Substitutions in a minibinder against 2,3,4,5-tetrahydropyridine-2,6-dicarboxylate N-acetyltransferase

Target sequence: MSALQRLDRFALAPGQRGRSALTVQLWWTVQATLFRWSPQVAYGFRRWLLRCFGAQVGRKVLIRPTATVTYPWKVQIGDYAWIGDEAVIYSLGPIQIGAHAVVSQRSYLCAADHDAGQPEFPLRERAVRIEDGAWVATDVFIGPGVTVGREAVIGARSSVFRNMPPAMVCHGNPCRPIRPRQAGPA

Starting binder: MSSETKYFKSFDEAFDEILKEKDYENGSYYFTYEDRGFLIFVQIDYDDPNILNIYVSRVRDGRYKPLFIFEVRKDALEGFREKLKELLRGVR

This is the structural model for those sequences.
């Protein structure tokens, strides 16, 4: 029997979801229906729904209907950000996506983990920040507690477990900075 | 938890804070040097825990221009201060 992991002892901290169970269920229902099946062009409607559930969503944010948001009340999205198809904003902890940032299709922003050093396996909120002008490309995993610096680029299919410096192109598994991001012609 | 950028009035204050860091997991240090803005990003090497990867950027009008990338041993970090300060004096 004896194991380093005792899920029979697991409990969420009081208030960890940030809203009542009823509100959480309502959001999941709305996300699975009104949000998910909204017309692709209905970007304003999706912004409004997220705001109704407590997200801070800037102007002209483009979020695709197939993207998912766990707890909108823990999410901030800056002006002009793009959130691509099937992107996952796993906001058990806070997630901030900066102005003009891009989170491309199928990328996963993971704002929580568990403390595996305790048998109770407690949930830890681990904030994720994608800073202004950063581009998280296709199919990227952004791990708990990671900040992607301003105007950084995270190459497709990277696994990011540490902060990435600003204005660098970063790639790999594990992701590491490889070269400066090149400014285009004026 | 990731570290937020720490802001300092001078190079020496920022560098003193870098020297105090214990684990160098994820750290950004902004400072002004002779009225020019700079950011130092410091992270322990993936392969060698005795090496720090140091990324230095010029910051102007909210824009970041990467200038230098260094690998510095932890035990040589304090001695690196004056070399880096000299390099920064040459940056516009």
């Amino acid at each position: 029997m004896s194991a380093l992991q005792r899920l029979d002892r697991f409990a969420l901290a009081p208030g960890q979801r940030g809203r009542s169970a009823l509100t959480v269920q309502l959001w999941w229902t709305v996300q699975a229906t009104l949000f998910r099946w909204s017309p692709q062009v209905a970007y304003g409607f999706r912004r409004w729904l997220l705001r109704c559930f407590g997200a801070q969503v800037g102007r002209k944010v483009l979020i695709r209907p197939t993207a998912t948001v766990t707890y909108p009340w823990k999410v901030q999205i800056g002006d002009y950000a793009w959130i691509g198809d099937e992107a996952v904003i796993y906001s058990l902890g806070p997630i901030q996506i900066g102005a003009h940032a891009v989170v491309s299709q199928r990328s996963y922003l993971c704002a929580a983990d568990h403390d595996a050093g305790q048998p109770e396996f407690p949930l830890r909120e681990r904030a994720v920040r994608i800073e202004d002008g950063a581009w998280v490309a296709t199919d990227v995993f952004i791990g708990p507690g990671v900040t992607v610096g301003r105007e950084a680029v995270i190459g497709a299919r990277s696994s990011v477990f540490r902060n990435m410096p600003p204005a660098m192109v970063c790639h790999g598994n594990p992701c590491r900075p490889i070269r400066p991001r090149q400014a285009g012609p004026a | 938890m990731s570290s937020e950028t720490k802001y300092f009035k001078s190079f020496d204050e920022a560098f003193d804070e870098i020297l105090k860091e214990k684990d160098y997991e994820n750290g950004s240090y902004y400072f002004t040097y002779e009225d020019r803005g700079f950011l130092i990003f410091v992270q322990i090497d993936y392969d060698d825990p005795n090496i720090l990867n140091i990324y230095v950027s010029r910051v102007r009008d909210g824009r970041y221009k990467p200038l230098f990338i260094f690998e510095v041993r932890k035990d040589a970090l304090e001695g690196f201060r004056e070399k880096l300060k000299e390099l920064l004096r040459g940056v516009r």

All structures and effects on binding described here are computed, not measured.

Design 1. Alanine is put in place of binder Leu39, which packs against target Pro166 from strand 3. Predicted binding is essentially unchanged, and the starting binder remains the baseline. Ala39 makes no steady contact, while the backbone of binder Tyr64 gains a hydrogen bond to target Glu151. The leucine appears dispensable.

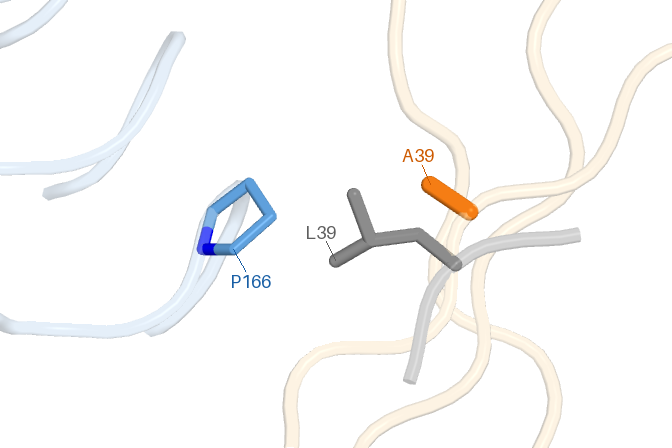
Alanine in place of Leu39 near target Pro166, with the old side chain gray, the new one orange and target residues blue. Dashes in these pictures mark polar contacts in a single prediction; the description keeps to bonds found in a majority of the models.

Design 2. The binder takes threonine in place of Glu4, arginine in place of Gln43, phenylalanine in place of Tyr55 and asparagine in place of Pro66. On the target, Glu4 pairs with Arg129, Gln43 contacts Arg162 and Asn163, Tyr55 packs against Pro165, Met168 and Pro177, and Pro66 meets Ala167 and Pro180. The design comes out far behind in the prediction. It cannot be placed reliably, and no single substitution can be blamed.

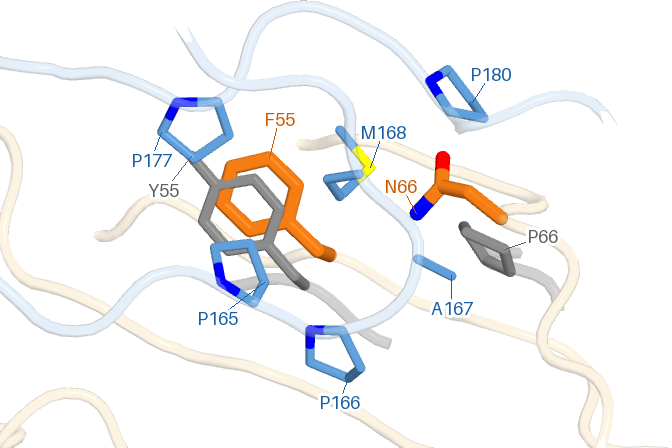
Phenylalanine in place of Tyr55 and asparagine in place of Pro66, with target Pro165, Met168 and Pro180.

Design 3. Glutamate is put in place of Tyr46, a binder loop residue lying against target Arg162, Pro174 and Arg176. Predicted binding is weaker. Glu46 forms a salt bridge with Arg176, and binder Ser3 gains a hydrogen bond to target Thr147, but these apparently do not make up for the ring's broad packing.

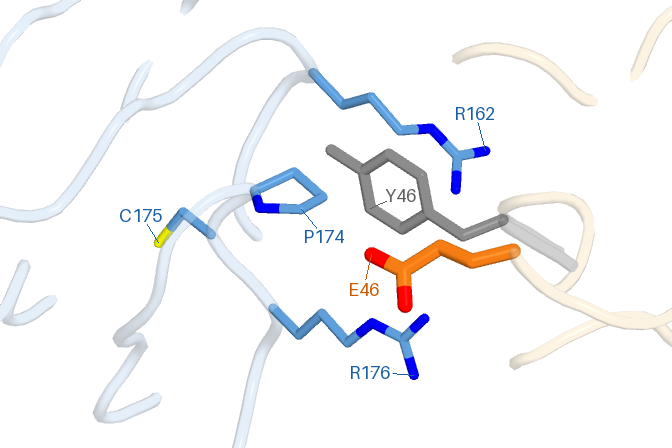
Glutamate in place of Tyr46, with target Arg162, Pro174 and Arg176.

Design 4. The binder has glutamine in place of Ser2, glutamate in place of Phe41, alanine in place of Gly62 and phenylalanine in place of Tyr64. Ser2 has no steady contact, Phe41 covers target Asn163 to Pro165, Gly62 hydrogen-bonds through its backbone to target Arg150, and Tyr64 packs against target Arg150 and Pro166. The calculation strongly disfavors the set. No dependable binding mode emerges; burying a charge at position 41 is one possible cause.

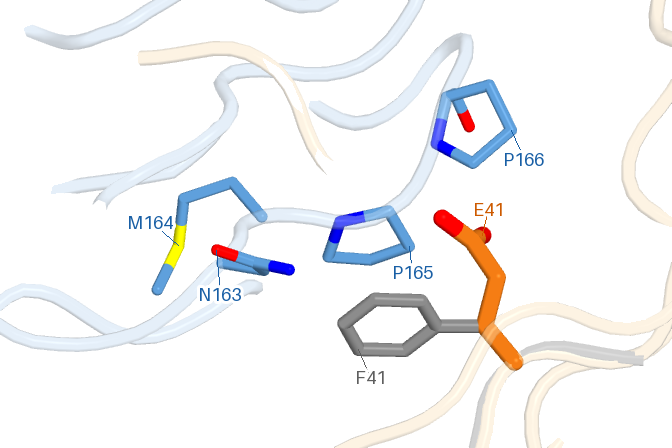
Glutamate in place of Phe41, overlaid on the baseline pose, with target Asn163 to Pro166.

Design 5. Arginine alone is put in place of Tyr64, which rests on target Arg150 and Pro166 from binder strand 5. The modelled interface deteriorates sharply. The binder's position becomes uncertain, plausibly because a flat packing surface gives way to a positive charge beside Arg150.

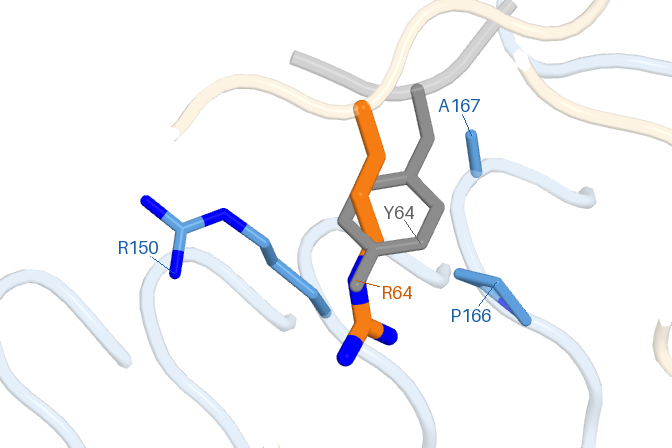
Arginine in place of Tyr64, with target Arg150, Pro166 and Ala167.

Design 6. The binder carries tyrosine in place of Leu39, glutamate in place of Tyr46, aspartate in place of Asn50 and arginine in place of Lys85. Leu39 touches target Pro166, Tyr46 touches target Arg162, Pro174 and Arg176, and the others make no steady contact. This design comes out behind in the prediction. Tyr39 still meets Pro166 and Glu46 pairs with Arg162, while binder Phe41 loses target Met164. Given design 3, Glu46 may be enough to explain the result.

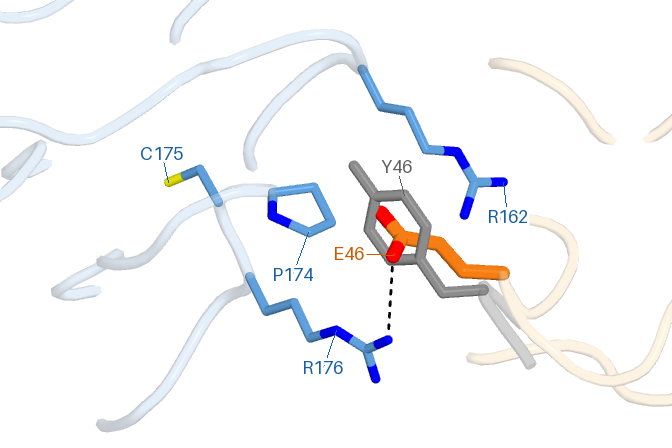
Glutamate in place of Tyr46, with target Arg162 and Pro174 to Arg176.

Design 7. Threonine is put in place of Phe41, whose ring extends from binder strand 3 over target Asn163, Met164 and Pro165. The calculation disfavors it. The docking is no longer well defined, probably because threonine is too short to cover this loop.

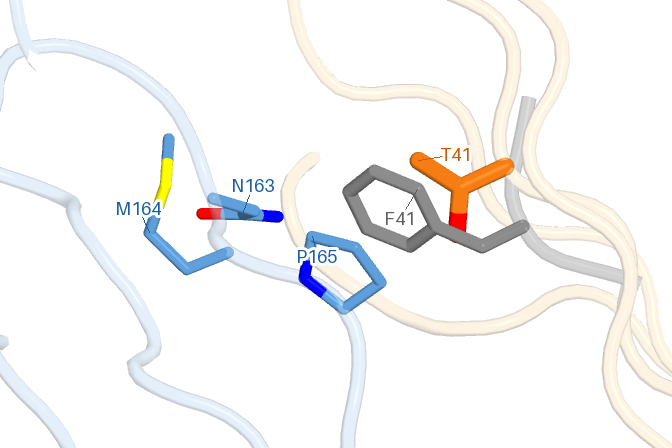
Threonine in place of Phe41, with target Asn163, Met164 and Pro165.

Design 8. Tyrosine is put in place of Ser57, on binder strand 4, which has no steady target contact. The modelled interface improves, and this design becomes the baseline. Tyr57 packs against target Pro166 and hydrogen-bonds to its backbone, while binder Leu39 largely loses that contact. The ring likely fills space that serine leaves empty.

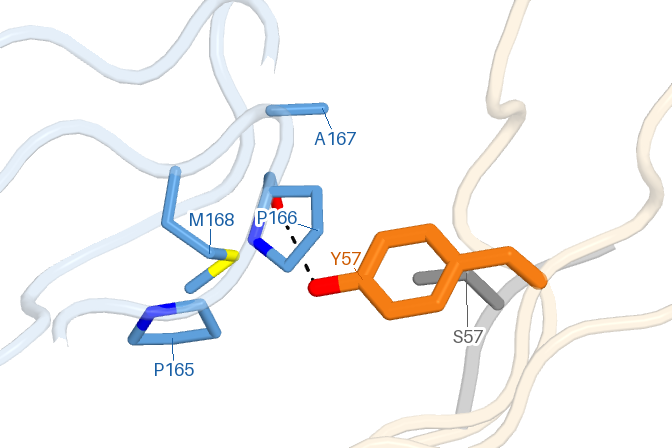
Tyrosine in place of Ser57, with target Pro165 to Met168.

Design 9. Arginine is put in place of Gln43, on binder strand 3, which packs against target Arg162 and hydrogen-bonds to the backbone of target Asn163. Predicted binding is much weaker. Arg43 keeps both interactions, and binder Tyr46 shifts from target Pro174 to Pro177. The new positive charge sits close to Arg162, so repulsion is the likely cause, and may also contribute in design 2.

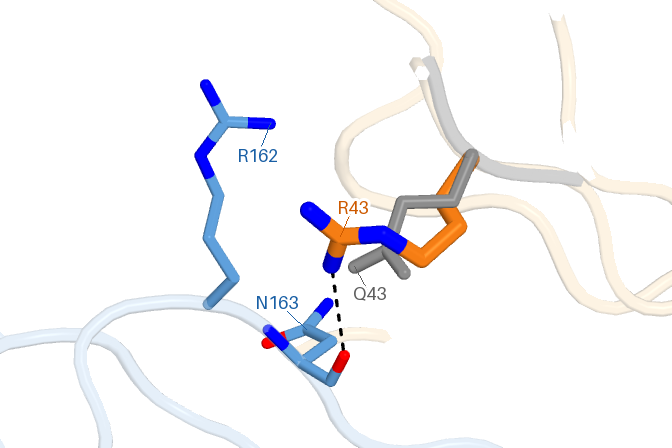
Arginine in place of Gln43, with target Arg162 and Asn163.

Design 10. The binder takes tyrosine in place of both Ser3 and Phe41, proline in place of Ile44 and phenylalanine in place of Tyr57. On the target, Ser3 hydrogen-bonds to Thr147, Phe41 covers Asn163 to Pro166, the Ile44 backbone bonds to Arg162, and Tyr57 engages Pro166. The combination falls far behind in the prediction. Tyr3 packs against Thr147 and Asn163, and Pro44 keeps the backbone bond. Tyr41 loses Asn163 and Met164, and Phe57 lacks the hydrogen bond to Pro166. The individual effects cannot be separated here.

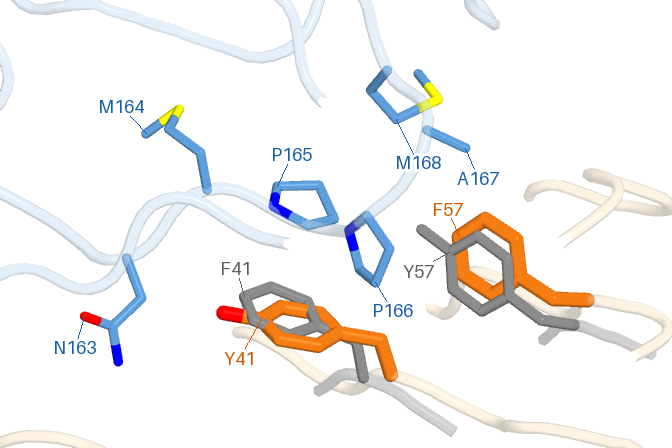
Tyrosine in place of Phe41 and phenylalanine in place of Tyr57, with target Asn163 to Met168.

Design 11. The binder has tyrosine in place of Gln43, tryptophan in place of Ile44, glutamine in place of Tyr46 and aspartate in place of Tyr57. The old residues contact target Arg162, Asn163, Pro166 and Pro174 to Arg176. The modelled interface deteriorates greatly. No reliable arrangement is found, perhaps because the rings at 46 and 57 disappear together.

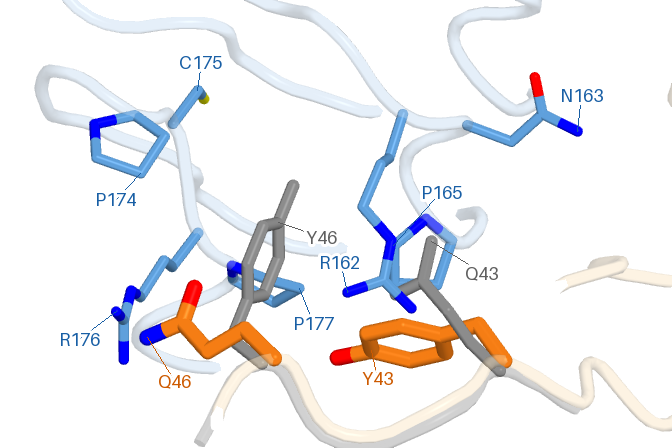
Glutamine in place of Tyr46 and tyrosine in place of Gln43, overlaid on the baseline pose, with target Arg162, Asn163 and Arg176.

Design 12. Tyrosine alone is put in place of Ser3, which hydrogen-bonds to target Thr147 from the binder's N-terminal loop. The prediction scarcely changes, and the baseline stays. Tyr3 packs against target Thr147 and Asn163 and bonds to Thr147 through its backbone, while binder Met1 and Ser2 form backbone bonds with target Gly145. Why these contacts bring no gain is unclear.

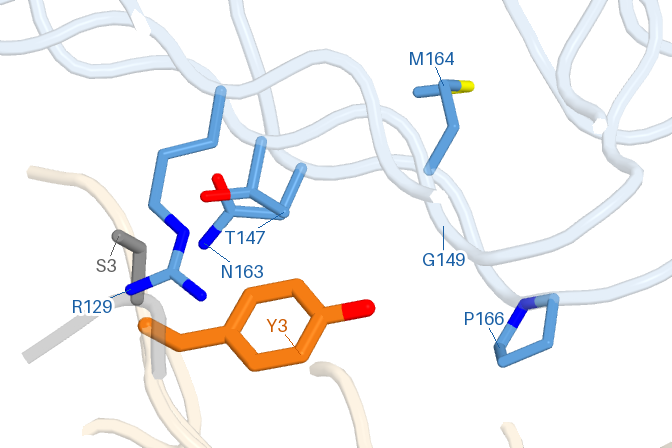
Tyrosine in place of Ser3, with target Thr147 and Asn163.

Design 13. The binder carries leucine in place of Ile44, glutamate in place of Tyr57, proline in place of Arg63 and histidine in place of Tyr64. On the target, Ile44 bonds to Arg162, Arg63 pairs with Glu151, and both tyrosines meet Pro166, with Tyr64 also touching Arg150. Predicted binding is far weaker. The binder has no trustworthy placement; lost packing around Pro166 and a proline within strand 5 could both contribute.

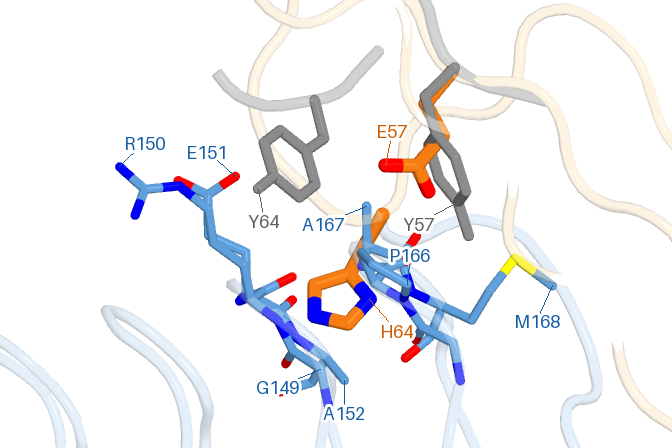
Histidine in place of Tyr64 and glutamate in place of Tyr57, overlaid on the baseline pose, with target Arg150, Glu151 and Pro166.

Design 14. Phenylalanine is put in place of Tyr57, removing the hydroxyl that bonds to the backbone of target Pro166. The design comes out level in the prediction and is not kept. Phe57 packs against target Pro165, Pro166 and Met168, with some rearrangement of neighboring contacts. The ring thus seems to matter more than the hydroxyl. With design 12, this points to Tyr41, Pro44 or a combined effect in design 10.

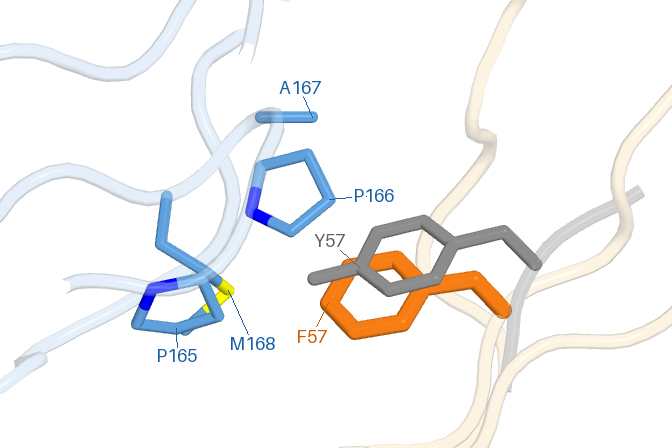
Phenylalanine in place of Tyr57, with target Pro165, Pro166 and Met168.

Design 15. The binder takes tyrosine in place of Ser3, phenylalanine in place of Leu39, threonine in place of Ile44 and serine in place of Asp75. On the target, Ser3 bonds to Thr147, Leu39 grazes Pro166 and the Ile44 backbone bonds to Arg162; Asp75, in helix 2, has no steady contact. The calculation favors this design, and all four substitutions enter the baseline. Tyr3 packs against Thr147 and Asn163, Phe39 reaches Pro166, Thr44 keeps the backbone bond and Ser75 stays out of contact. Binder Ile69 gains target Pro180, while Tyr46 loses a bond to target Cys175. Tyr3 alone is neutral, so the gain presumably needs at least one of the others.

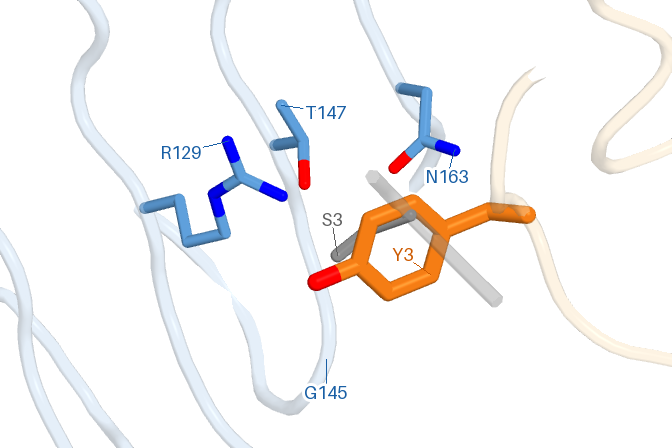
Tyrosine in place of Ser3, with target Arg129, Thr147 and Asn163.

Design 16. Methionine is put in place of Leu87, in binder helix 2, which has no steady target contact. Predicted binding holds about steady, and the baseline stands. Met87 also stays clear of the target, which probably explains the indifference.

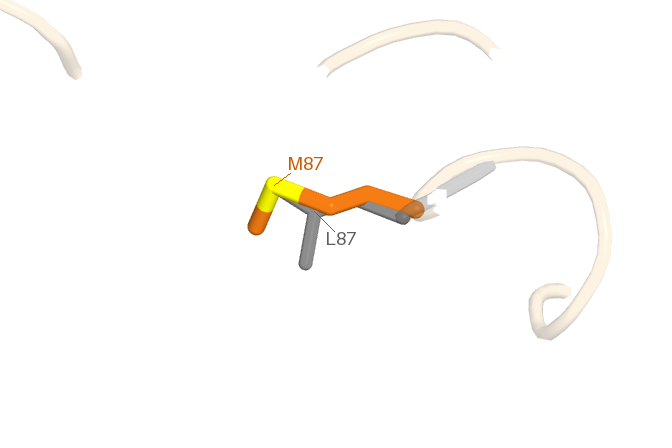
Methionine in place of Leu87, with no target residue close enough to be drawn.

Design 17. Lysine is put in place of binder Tyr57, which packs against and hydrogen-bonds to target Pro166. The substitution is heavily disfavored by the calculation. The complex cannot be modelled with confidence. Since even serine is tolerated here, a charge against this nonpolar patch probably adds to the cost of losing the ring.

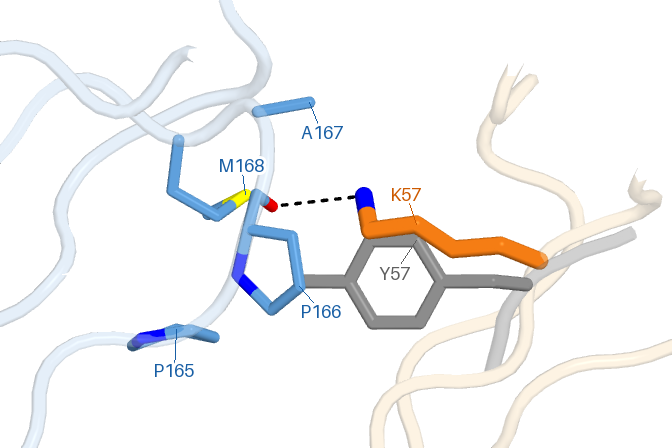
Lysine in place of Tyr57, with target Pro165 to Met168.

Design 18. Glutamate is put in place of Asn26, on binder strand 2, which now only brushes target Asn163. Predicted binding is stronger, and the substitution is kept. Glu26 packs against Asn163 and hydrogen-bonds to it, likely helped by its longer reach.

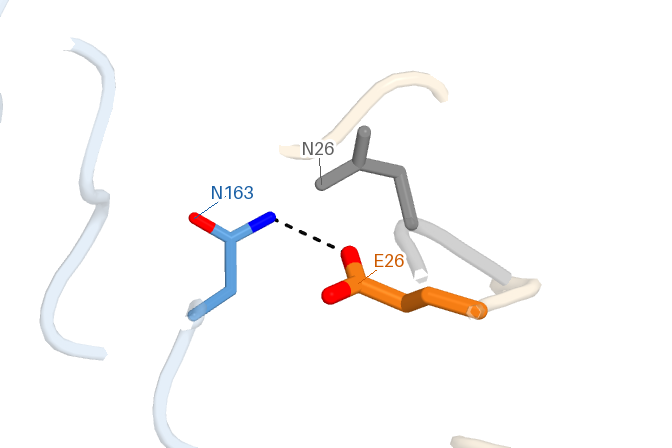
Glutamate in place of Asn26, with target Asn163.

Design 18 is the best overall, with a confidently modelled interface, and comes out far ahead of the starting binder in the prediction. It carries Tyr3, Glu26, Phe39, Thr44, Tyr57 and Ser75.

Final binder: MSYETKYFKSFDEAFDEILKEKDYEEGSYYFTYEDRGFFIFVQTDYDDPNILNIYVYRVRDGRYKPLFIFEVRKSALEGFREKLKELLRGVR

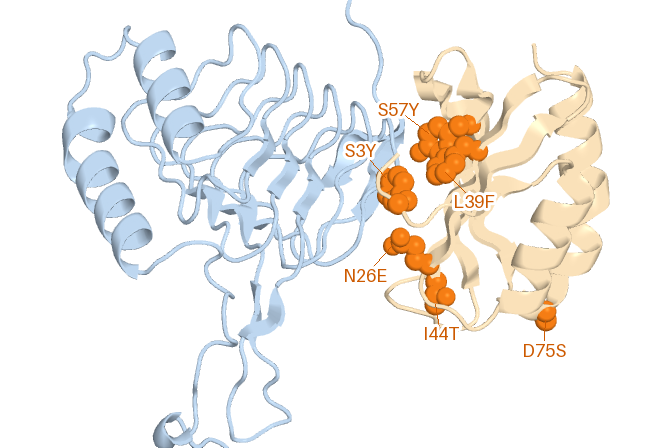
The final complex, with the target pale blue, the binder pale orange and side chains that differ from the start as orange spheres.

The predictions favor aromatic packing on the target's proline-rich surface. Binder Phe41 covers target Asn163 and Pro165, Tyr64 lies against target Arg150 and Pro166, and Tyr46 spans target Arg162, Pro174 and Arg176. Position 57 favors a ring against target Pro166, with tyrosine and phenylalanine about equal. Binder Tyr3, Phe39, Tyr55, Pro66 and Ile69 extend the packing, although none is shown to be essential.

Around target Asn163, the predictions favor hydrogen-bonding side chains: glutamate at binder position 26 and neutral glutamine at 43. The backbones of binder residues 44 and 62 bond to target Arg162 and Arg150, while binder Asp47 and Arg63 pair with target Arg176 and Glu151. The calculation argues against positive charges at binder positions 43, 57 and 64, against shrinking Phe41 to threonine, and against trading the Tyr46 ring for a salt bridge.